# Design review: a minibinder against the Terriglobus roseus plasmid maintenance system killer protein

The surface covered by this 69-residue minibinder is largely apolar: a helix face with leucine, valine and glycine, beside a loop rich in alanine, valine and proline. Acidic residues dot its edges. The target is the plasmid maintenance system killer protein of Terriglobus roseus, possibly one domain of it. Structures and outcomes alike were computed, not measured: each verdict on binding rests on how a structure prediction model judged the interface.

Target sequence: MTWARLAINCAAAEQVNLSLTRVALHATVEGVIGSFRHAGLEKFFKSGSKAGIQPAHASRLELQLGVLNAAEGPEDMAVPGWKLHALQGKLRGHYAVSVNGNWRMVFAFDGTDAILVDYSDYH

Starting binder sequence: MKEERRLKNISTKTILKLLKYLLEEYGDKPDIFFEEIKELRKMLEEGKNQSNRVIFRRLREIMKKIFEN

The predicted pose of the binder on its target:
Amino acid sequence: MTWARLAINCAAAEQVNLSLTRVALHATVEGVIGSFRHAGLEKFFKSGSKAGIQPAHASRLELQLGVLNAAEGPEDMAVPGWKLHALQGKLRGHYAVSVNGNWRMVFAFDGTDAILVDYSDYH
Amino acid sequence: MKEERRLKNISTKTILKLLKYLLEEYGDKPDIFFEEIKELRKMLEEGKNQSNRVIFRRLREIMKKIFEN
Repeated sequence: MTWARLAINCAAAEQVNLSLTRVALHATVEGVIGSFRHAGLEKFFKSGSKAGIQPAHASRLELQLGVLNAAEGPEDMAVPGWKLHALQGKLRGHYAVSVNGNWRMVFAFDGTDAILVDYSDYH
Repeated sequence: MKEERRLKNISTKTILKLLKYLLEEYGDKPDIFFEEIKELRKMLEEGKNQSNRVIFRRLREIMKKIFEN
């Protein structure tokens, strides 16, 4: 009952908020995530176009980008199940979270701003 | 531009998606989750102006408890 009502409210809120959030998302996106390495992910974040990402990842990427957009540091991406970890070697100073399977979102921070956001199949 | 930097906003849609994710993945632990969910829902229903930042902070507290257990 409470669970089903919450799920119904999320679906209805998603429908209405999609229209309002497109306007608000564009306004909040400017100047928050400072840069992307992945052009398809950047286009998805800024316009909603799935052309440059795997469409099956869209819901997960939207959530992770929404949290990253509000994050003030890598610890804000420490969501259970996302497997947040620091990268080593050539990507020292970067962090990753799991999207699905071997796909990961990679990012760094310049102060409180996420930068160099990438999305790749990691093997 | 430092003086005009405000704390970042998080959308209600993102909060609801995160809450749904946590309930789907960890809703089998009702003692840890139930009390915090009740508080979050009460805050959302009251609709206070500062609620999104406060709600996100509360979600981070829930996530910390999941990691501890």

In the starting model, binder helix 1 supplied most of the contacts. Its Thr14, Leu18, Tyr21, Leu22 and Tyr26 ran from the target's Gly66 and Val67 to Pro80 and Gly81, while Lys13 and Lys17 paired with the target's Glu62. The binder's Lys8, in the loop before that helix, reached the target's Asp113. Helix 3 added Phe56, Arg60, Met63, Ile66 and Phe67. This design was the first parent sequence.

1. The first mutant combined threonine 14 to alanine with tyrosine 26 to histidine. It was predicted to bind much more weakly, and the parent sequence was kept. In the parent, Thr14 sat against the target's Gly66 and Val67, while Tyr26 lay on the target's Pro80 and hydrogen-bonded to the backbone of Gly81. The mutant was not placed reliably on the target, so its contacts cannot be compared, nor the two mutations separated.

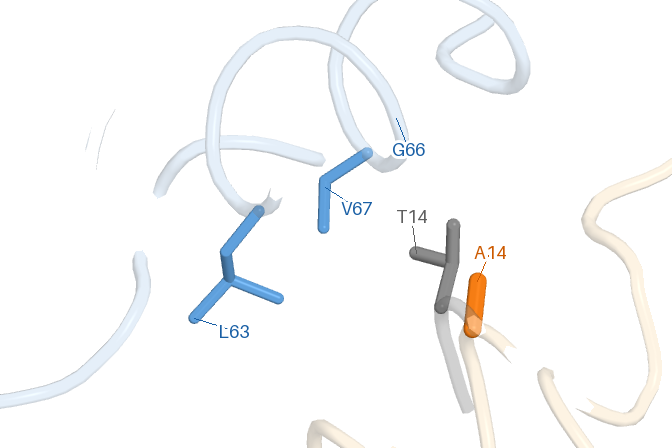
Threonine 14 to alanine near the target's Leu63, Gly66 and Val67, with the old side chain gray, the new one orange and the target's residues blue. These views use one predicted model apiece and draw its polar contacts as dashes; the discussion ignores those that don't recur across predictions.

2. Tyrosine 26 to methionine was paired with phenylalanine 67 to tyrosine. Predicted affinity was essentially unchanged, and the mutant was not adopted. Met26 lost the tyrosine's contacts with the target's Pro80 and Gly81. On helix 3, Tyr67 kept only Ala78 of the three target residues that Phe67 had touched, the others being Val79 and Pro80. The contacts do not explain why these losses cost so little.

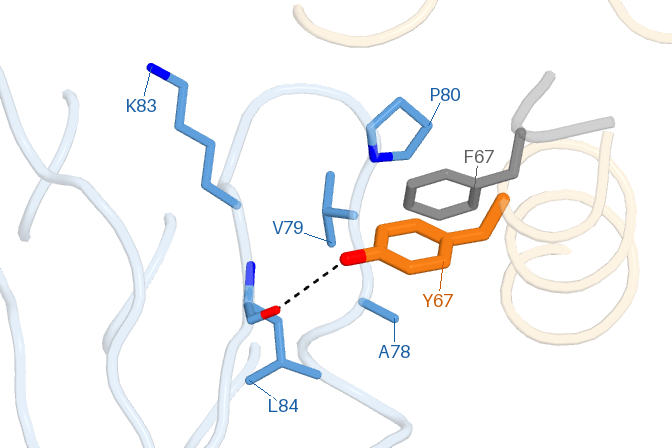
Phenylalanine 67 to tyrosine, with the target's Ala78, Val79 and Pro80.

3. Three mutations came together: lysine 13 to asparagine, leucine 16 to methionine and isoleucine 66 to phenylalanine. The modelled interface scored about level with the parent sequence, which stayed in place. Lys13 had formed a salt bridge with the target's Glu62; uncharged Asn13 could not, and made only a marginal contact. Residue 16 had no lasting target contact in either version. Phe66 lost Ile66's contact with the target's Pro80, while the binder's Arg60 gained one with the target's Glu75.

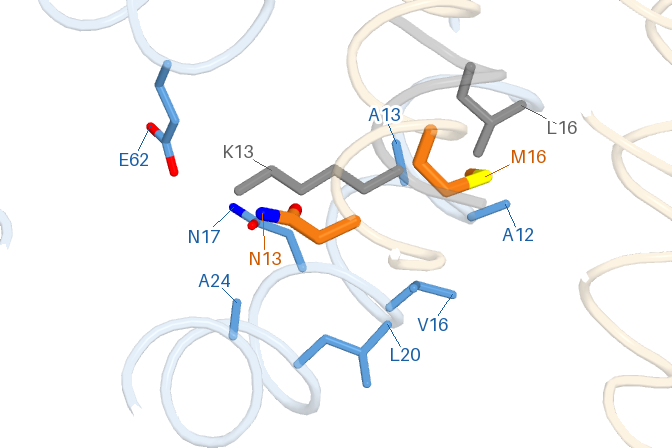
Lysine 13 to asparagine and leucine 16 to methionine, with target residues including Glu62 and Leu20.

4. This mutant carried tyrosine 21 to tryptophan, tyrosine 26 to phenylalanine and phenylalanine 67 to glutamate. The set was predicted to be tolerated, without a gain, so the parent sequence remained. Tyr21 had touched the target's Leu63, Val79 and Trp82 and hydrogen-bonded to the backbone of Pro80. Trp21 lost that bond but covered all four residues plus Arg60, perhaps because its aromatic surface is larger. Phe26 and Glu67 both still met the target's Pro80.

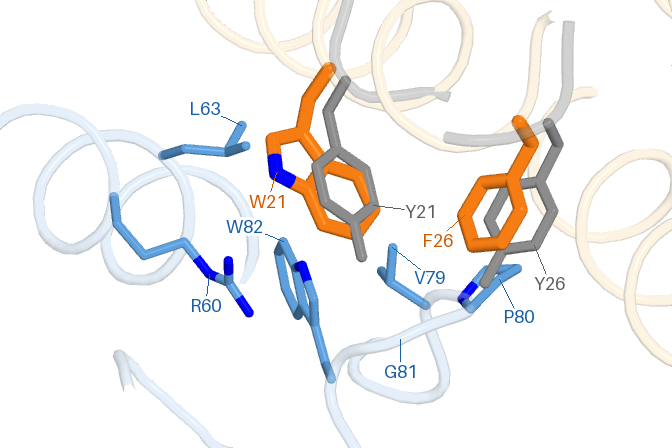
Tyrosine 21 to tryptophan and tyrosine 26 to phenylalanine, with target residues including Leu63, Pro80 and Trp82.

5. Leucine 19 to glutamate was tried with tyrosine 26 to phenylalanine. No meaningful change in affinity was predicted, and neither mutation was carried forward. Residue 19 had no lasting target contact before or after. Phe26 lacks a hydroxyl, so the side-chain hydrogen bond to the target's Gly81 disappeared, but its ring stayed against Pro80. That retained apolar contact may have limited the cost.

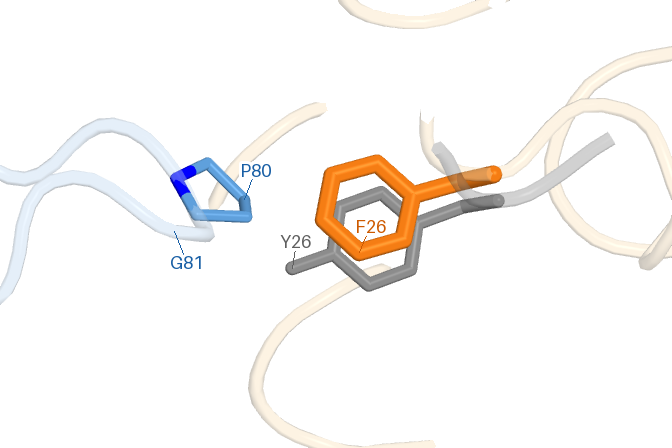
Tyrosine 26 to phenylalanine beside the target's Pro80 and Gly81.

6. Lysine 8 to tyrosine, lysine 13 to arginine and glutamate 24 to isoleucine were combined. The modelled interface deteriorated, and the parent sequence was retained. Lys8 had lain against the target's Val32, Ala70 and Ala71, hydrogen-bonded to the backbones of Ala71 and Thr112, and paired with Asp113. Tyr8 held none of this, and its lack of positive charge probably contributed to the loss. Arg13 preserved the salt bridge with the target's Glu62; Ile24 made only a slight contact with the target's Leu6.

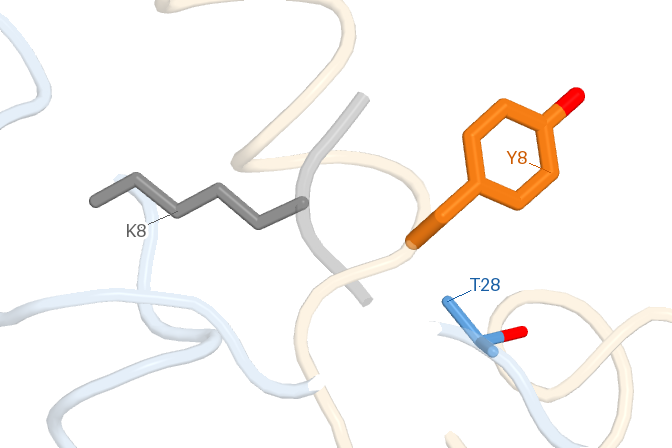
Lysine 8 to tyrosine, with the target's Thr28.

7. The next mutant paired leucine 23 to phenylalanine with tyrosine 26 to tryptophan. It was predicted to bind about as tightly as the parent sequence, which was left unaltered. Leu23 had no lasting target contact, and Phe23 only grazed the target's Trp3. Trp26 gave up the hydrogen bond to the target's Gly81 but remained against Pro80, suggesting that an aromatic ring could preserve this part of the interface without the hydroxyl.

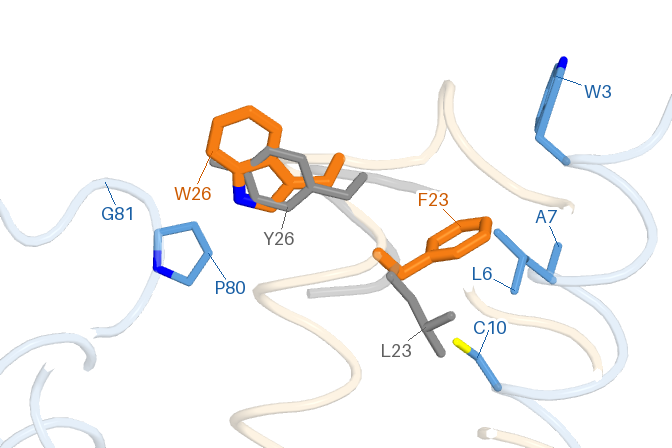
Tyrosine 26 to tryptophan and leucine 23 to phenylalanine, with target residues including Trp3, Pro80 and Gly81.

8. Lysine 8 to leucine, isoleucine 10 to methionine and phenylalanine 67 to tryptophan were introduced together. Predicted affinity decreased, and none of the three was kept. Leu8 lost every contact Lys8 had made, including the salt bridge with the target's Asp113, which an uncharged side chain cannot form. Met10 left the target's Ala70, and Trp67 left Ala78, Val79 and Pro80. With three sites emptied at once, the loss cannot be assigned to one.

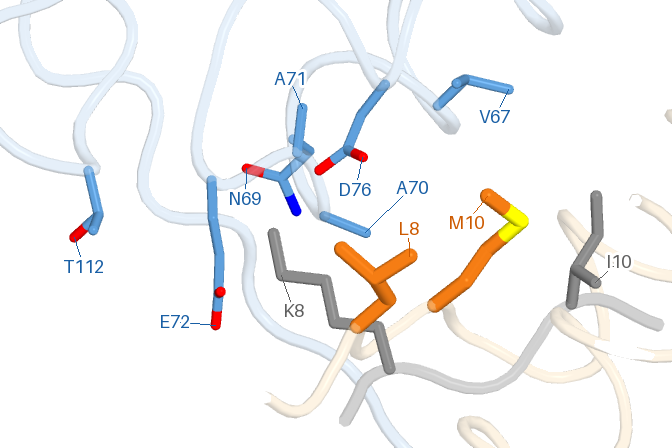
Lysine 8 to leucine and isoleucine 10 to methionine, with target residues including Ala70, Ala71 and Thr112.

9. Leucine 22 to phenylalanine was joined by glutamate 24 to glycine. The combination was predicted to be damaging, and the parent sequence stood. Leu22 had touched the target's Pro80; Phe22 did not, possibly because the bulkier ring fitted poorly. Residue 24 had no lasting target contact in either version. The binder's Ile66 also lost Pro80, and Phe67 lost Ala78 and Val79, so the damage reached helix 3.

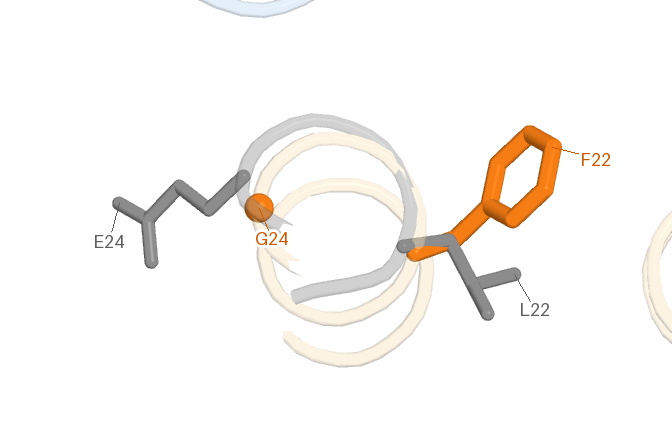
Leucine 22 to phenylalanine and glutamate 24 to glycine, with no target residue close enough to be drawn.

10. Leucine 18 to isoleucine was tested with glutamate 24 to glutamine. A large loss was predicted, and the mutant was dropped. Leu18 had sat between the target's Leu63 and Val79, whereas Glu24 had no lasting target contact. The model did not settle on a trustworthy position for the mutant, so no new contacts can be read. Isoleucine is as apolar as leucine but branches differently, which may have mattered at residue 18, though the companion mutation leaves this unproven.

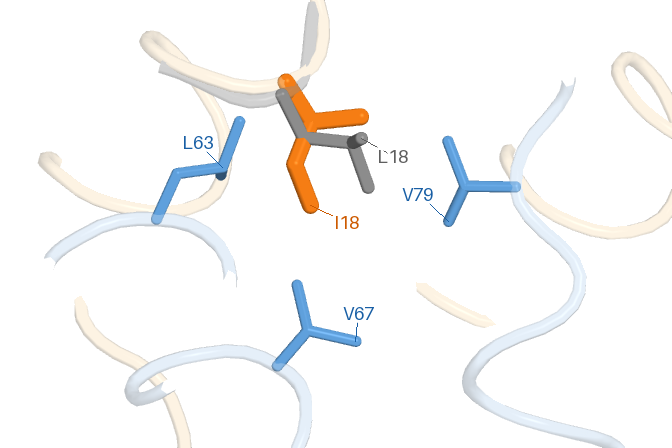
Leucine 18 to isoleucine, with the target's Leu63, Val67 and Val79.

11. Tyrosine 21 to histidine was combined with tyrosine 26 to phenylalanine. The pair was predicted to be neutral, and the parent sequence carried on unchanged. His21 kept the target's Leu63 and the hydrogen bond to the backbone of Pro80, lost its contact with Val79, and formed a hydrogen bond with Trp82. Its ability to hydrogen-bond, like tyrosine's, may have offset the smaller ring. Phe26 again stayed on Pro80 without bonding to Gly81.

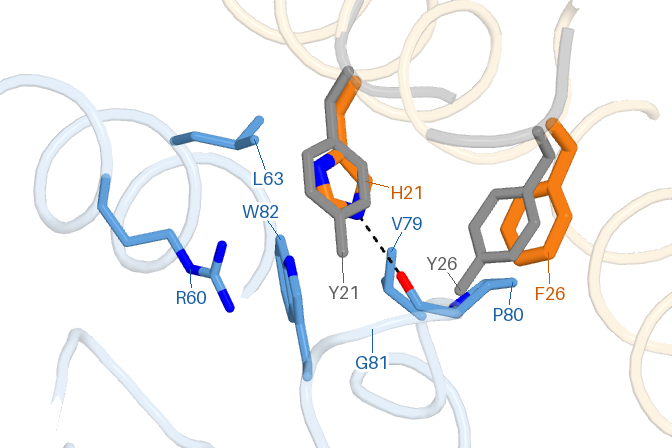
Tyrosine 21 to histidine and tyrosine 26 to phenylalanine, with target residues including Leu63, Pro80 and Trp82.

12. Proline 30 to serine was made with phenylalanine 67 to glutamate. This mutant was predicted to bind more tightly and became the new parent sequence. Residue 30, in a loop, had no lasting target contact before or after. Glu67 kept the target's Pro80 but gave up Ala78 and Val79. Fewer contacts accompanied a predicted gain, so the contacts do not explain it, and the two mutations were not separated.

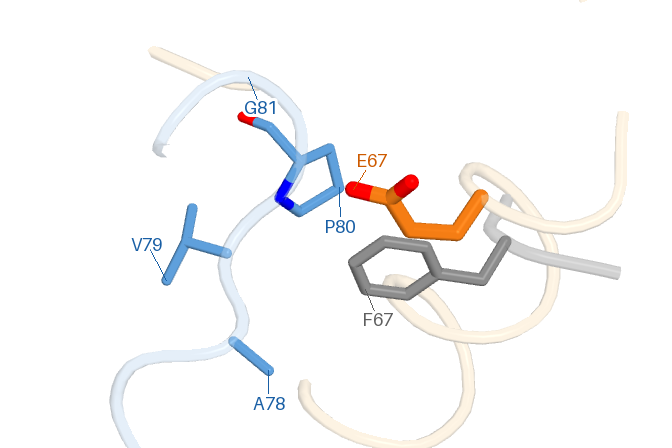
Phenylalanine 67 to glutamate, with the target's Ala78, Val79, Pro80 and Gly81.

13. Lysine 2 to serine, tyrosine 26 to phenylalanine and arginine 60 to lysine were added to that parent. The modelled interface improved, and all three mutations were carried forward. Residue 2 had no lasting target contact in either version. Phe26 kept the target's Pro80 and lost the bond to Gly81. Arg60 had only brushed the target's Glu75 and Asp76, while Lys60 formed a salt bridge with Asp76. That pairing of opposite charges may have helped, though the gain belongs to the set.

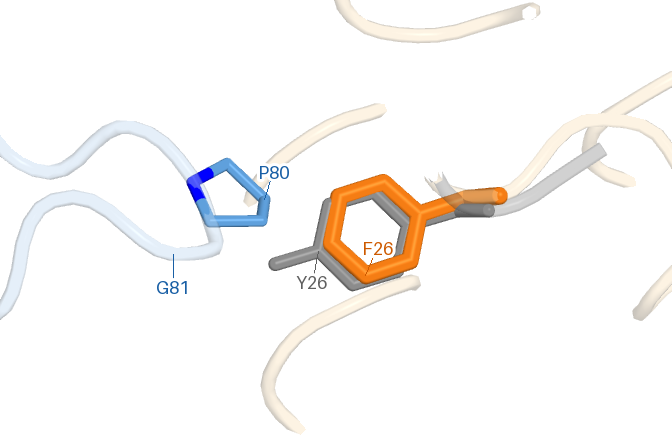
Tyrosine 26 to phenylalanine in the updated design, beside the target's Pro80 and Gly81.

14. Lysine 13 to alanine and phenylalanine 56 to methionine came next. The result was a predicted tie, so the parent sequence was kept. Ala13 could not maintain the salt bridge with the target's Glu62, and Met56 lost Phe56's contact with Val67. The binder's Lys17 also lost a hydrogen bond to the target's Ser59. The contacts do not show what compensated for these losses.

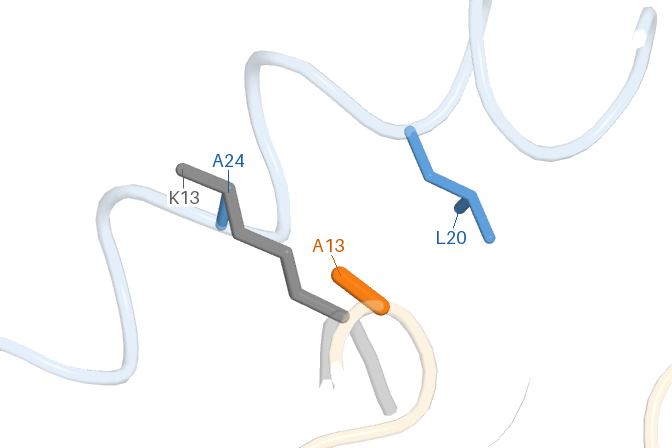
Lysine 13 to alanine, with the target's Leu20 and Ala24.

15. Three positions were returned to their starting residues: phenylalanine 26 to tyrosine, lysine 60 to arginine and glutamate 67 to phenylalanine. The mutant was predicted to bind more weakly, and the parent sequence was preserved. Tyr26 recovered the hydrogen bond to the target's Gly81, Arg60 kept the salt bridge with Asp76, and Phe67 regained Ala78 and Val79. The listed contacts were richer, yet the prediction was worse; they offer no explanation.

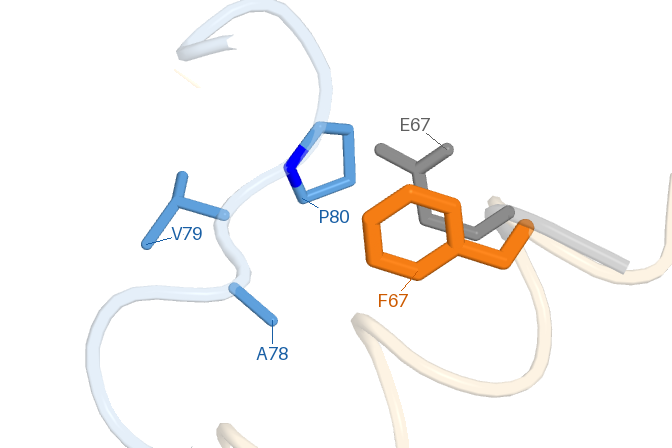
Glutamate 67 to phenylalanine, with the target's Ala78, Val79 and Pro80.

16. Lysine 8 to tyrosine was paired with isoleucine 10 to threonine. A severe loss was predicted, and the parent sequence was retained. Tyr8 lost the salt bridge with the target's Asp113, the backbone hydrogen bonds and the contacts around Ala70 and Ala71. Thr10, smaller and more polar than isoleucine, no longer met Ala70. Losing the lysine's charge was a likely contributor, but the mutations were tested together.

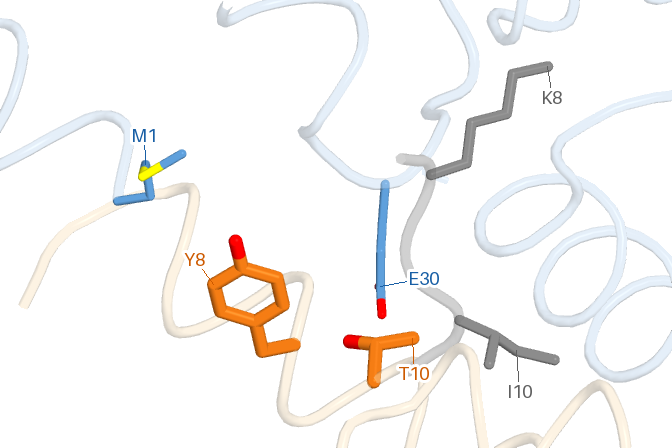
Lysine 8 to tyrosine and isoleucine 10 to threonine, with the target's Met1 and Glu30.

17. Methionine 1 to asparagine was combined with isoleucine 15 to leucine. The pair was predicted to be advantageous and was adopted into the parent sequence. Neither residue had a lasting target contact before or after. The binder's placement on the target changed somewhat, but the contacts do not reveal the source of the gain.

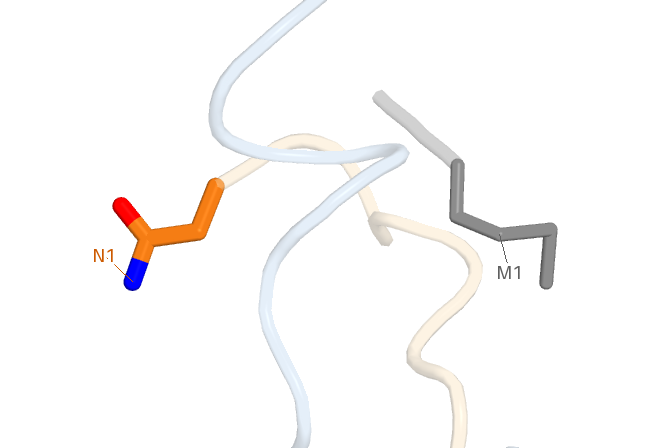
Methionine 1 to asparagine, with no target residue close enough to be drawn.

The mutant from paragraph 17 was the overall best, with a large predicted gain over the starting design. It carried seven mutations: methionine 1 to asparagine, lysine 2 to serine, isoleucine 15 to leucine, tyrosine 26 to phenylalanine, proline 30 to serine, arginine 60 to lysine and phenylalanine 67 to glutamate.

Final binder sequence: NSEERRLKNISTKTLLKLLKYLLEEFGDKSDIFFEEIKELRKMLEEGKNQSNRVIFRRLKEIMKKIEEN

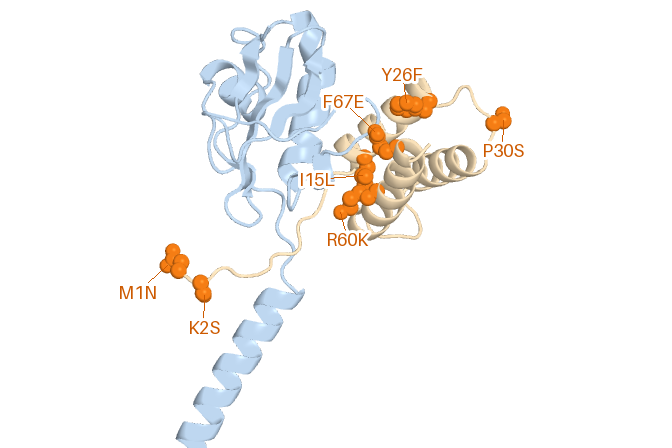
The whole final complex, with the target pale blue, the binder pale orange and the side chains that differ from the start shown as orange spheres.

What this target wants from a binder, as far as the predictions favor anything, is a positive charge at the loop edge and a well-fitted apolar helix face. Lysine at binder residue 8 is the most consistent signal: every mutant that replaced it, with tyrosine or leucine, was predicted to lose affinity, although always alongside other mutations. It serves the target's Asp113 and the neighboring backbone. Isoleucine 10 is worth keeping beside it, but was never tested apart from residue 8.

On helix 1, the predictions favor keeping Thr14, Leu18 and Leu22 against the target's Gly66, Val67, Leu63, Val79 and Pro80; each replacement tried fell in a losing pair. Residue 21 is more forgiving, since tryptophan and histidine were both tolerated in combination. At residue 26, an aromatic ring on Pro80 appears sufficient, and the bond to Gly81 dispensable. Lys13 also looks replaceable, as neither asparagine nor alanine brought a predicted loss. Lys17 pairs with Glu62 but was never varied.

On helix 3, lysine 60 facing the target's Asp76 and glutamate 67 near Pro80 both belong to the best design, though neither was isolated. The main things to avoid are removing the charge at residue 8, disturbing the apolar contacts of residues 18 and 22, and assuming that more contacts mean a better predicted interface.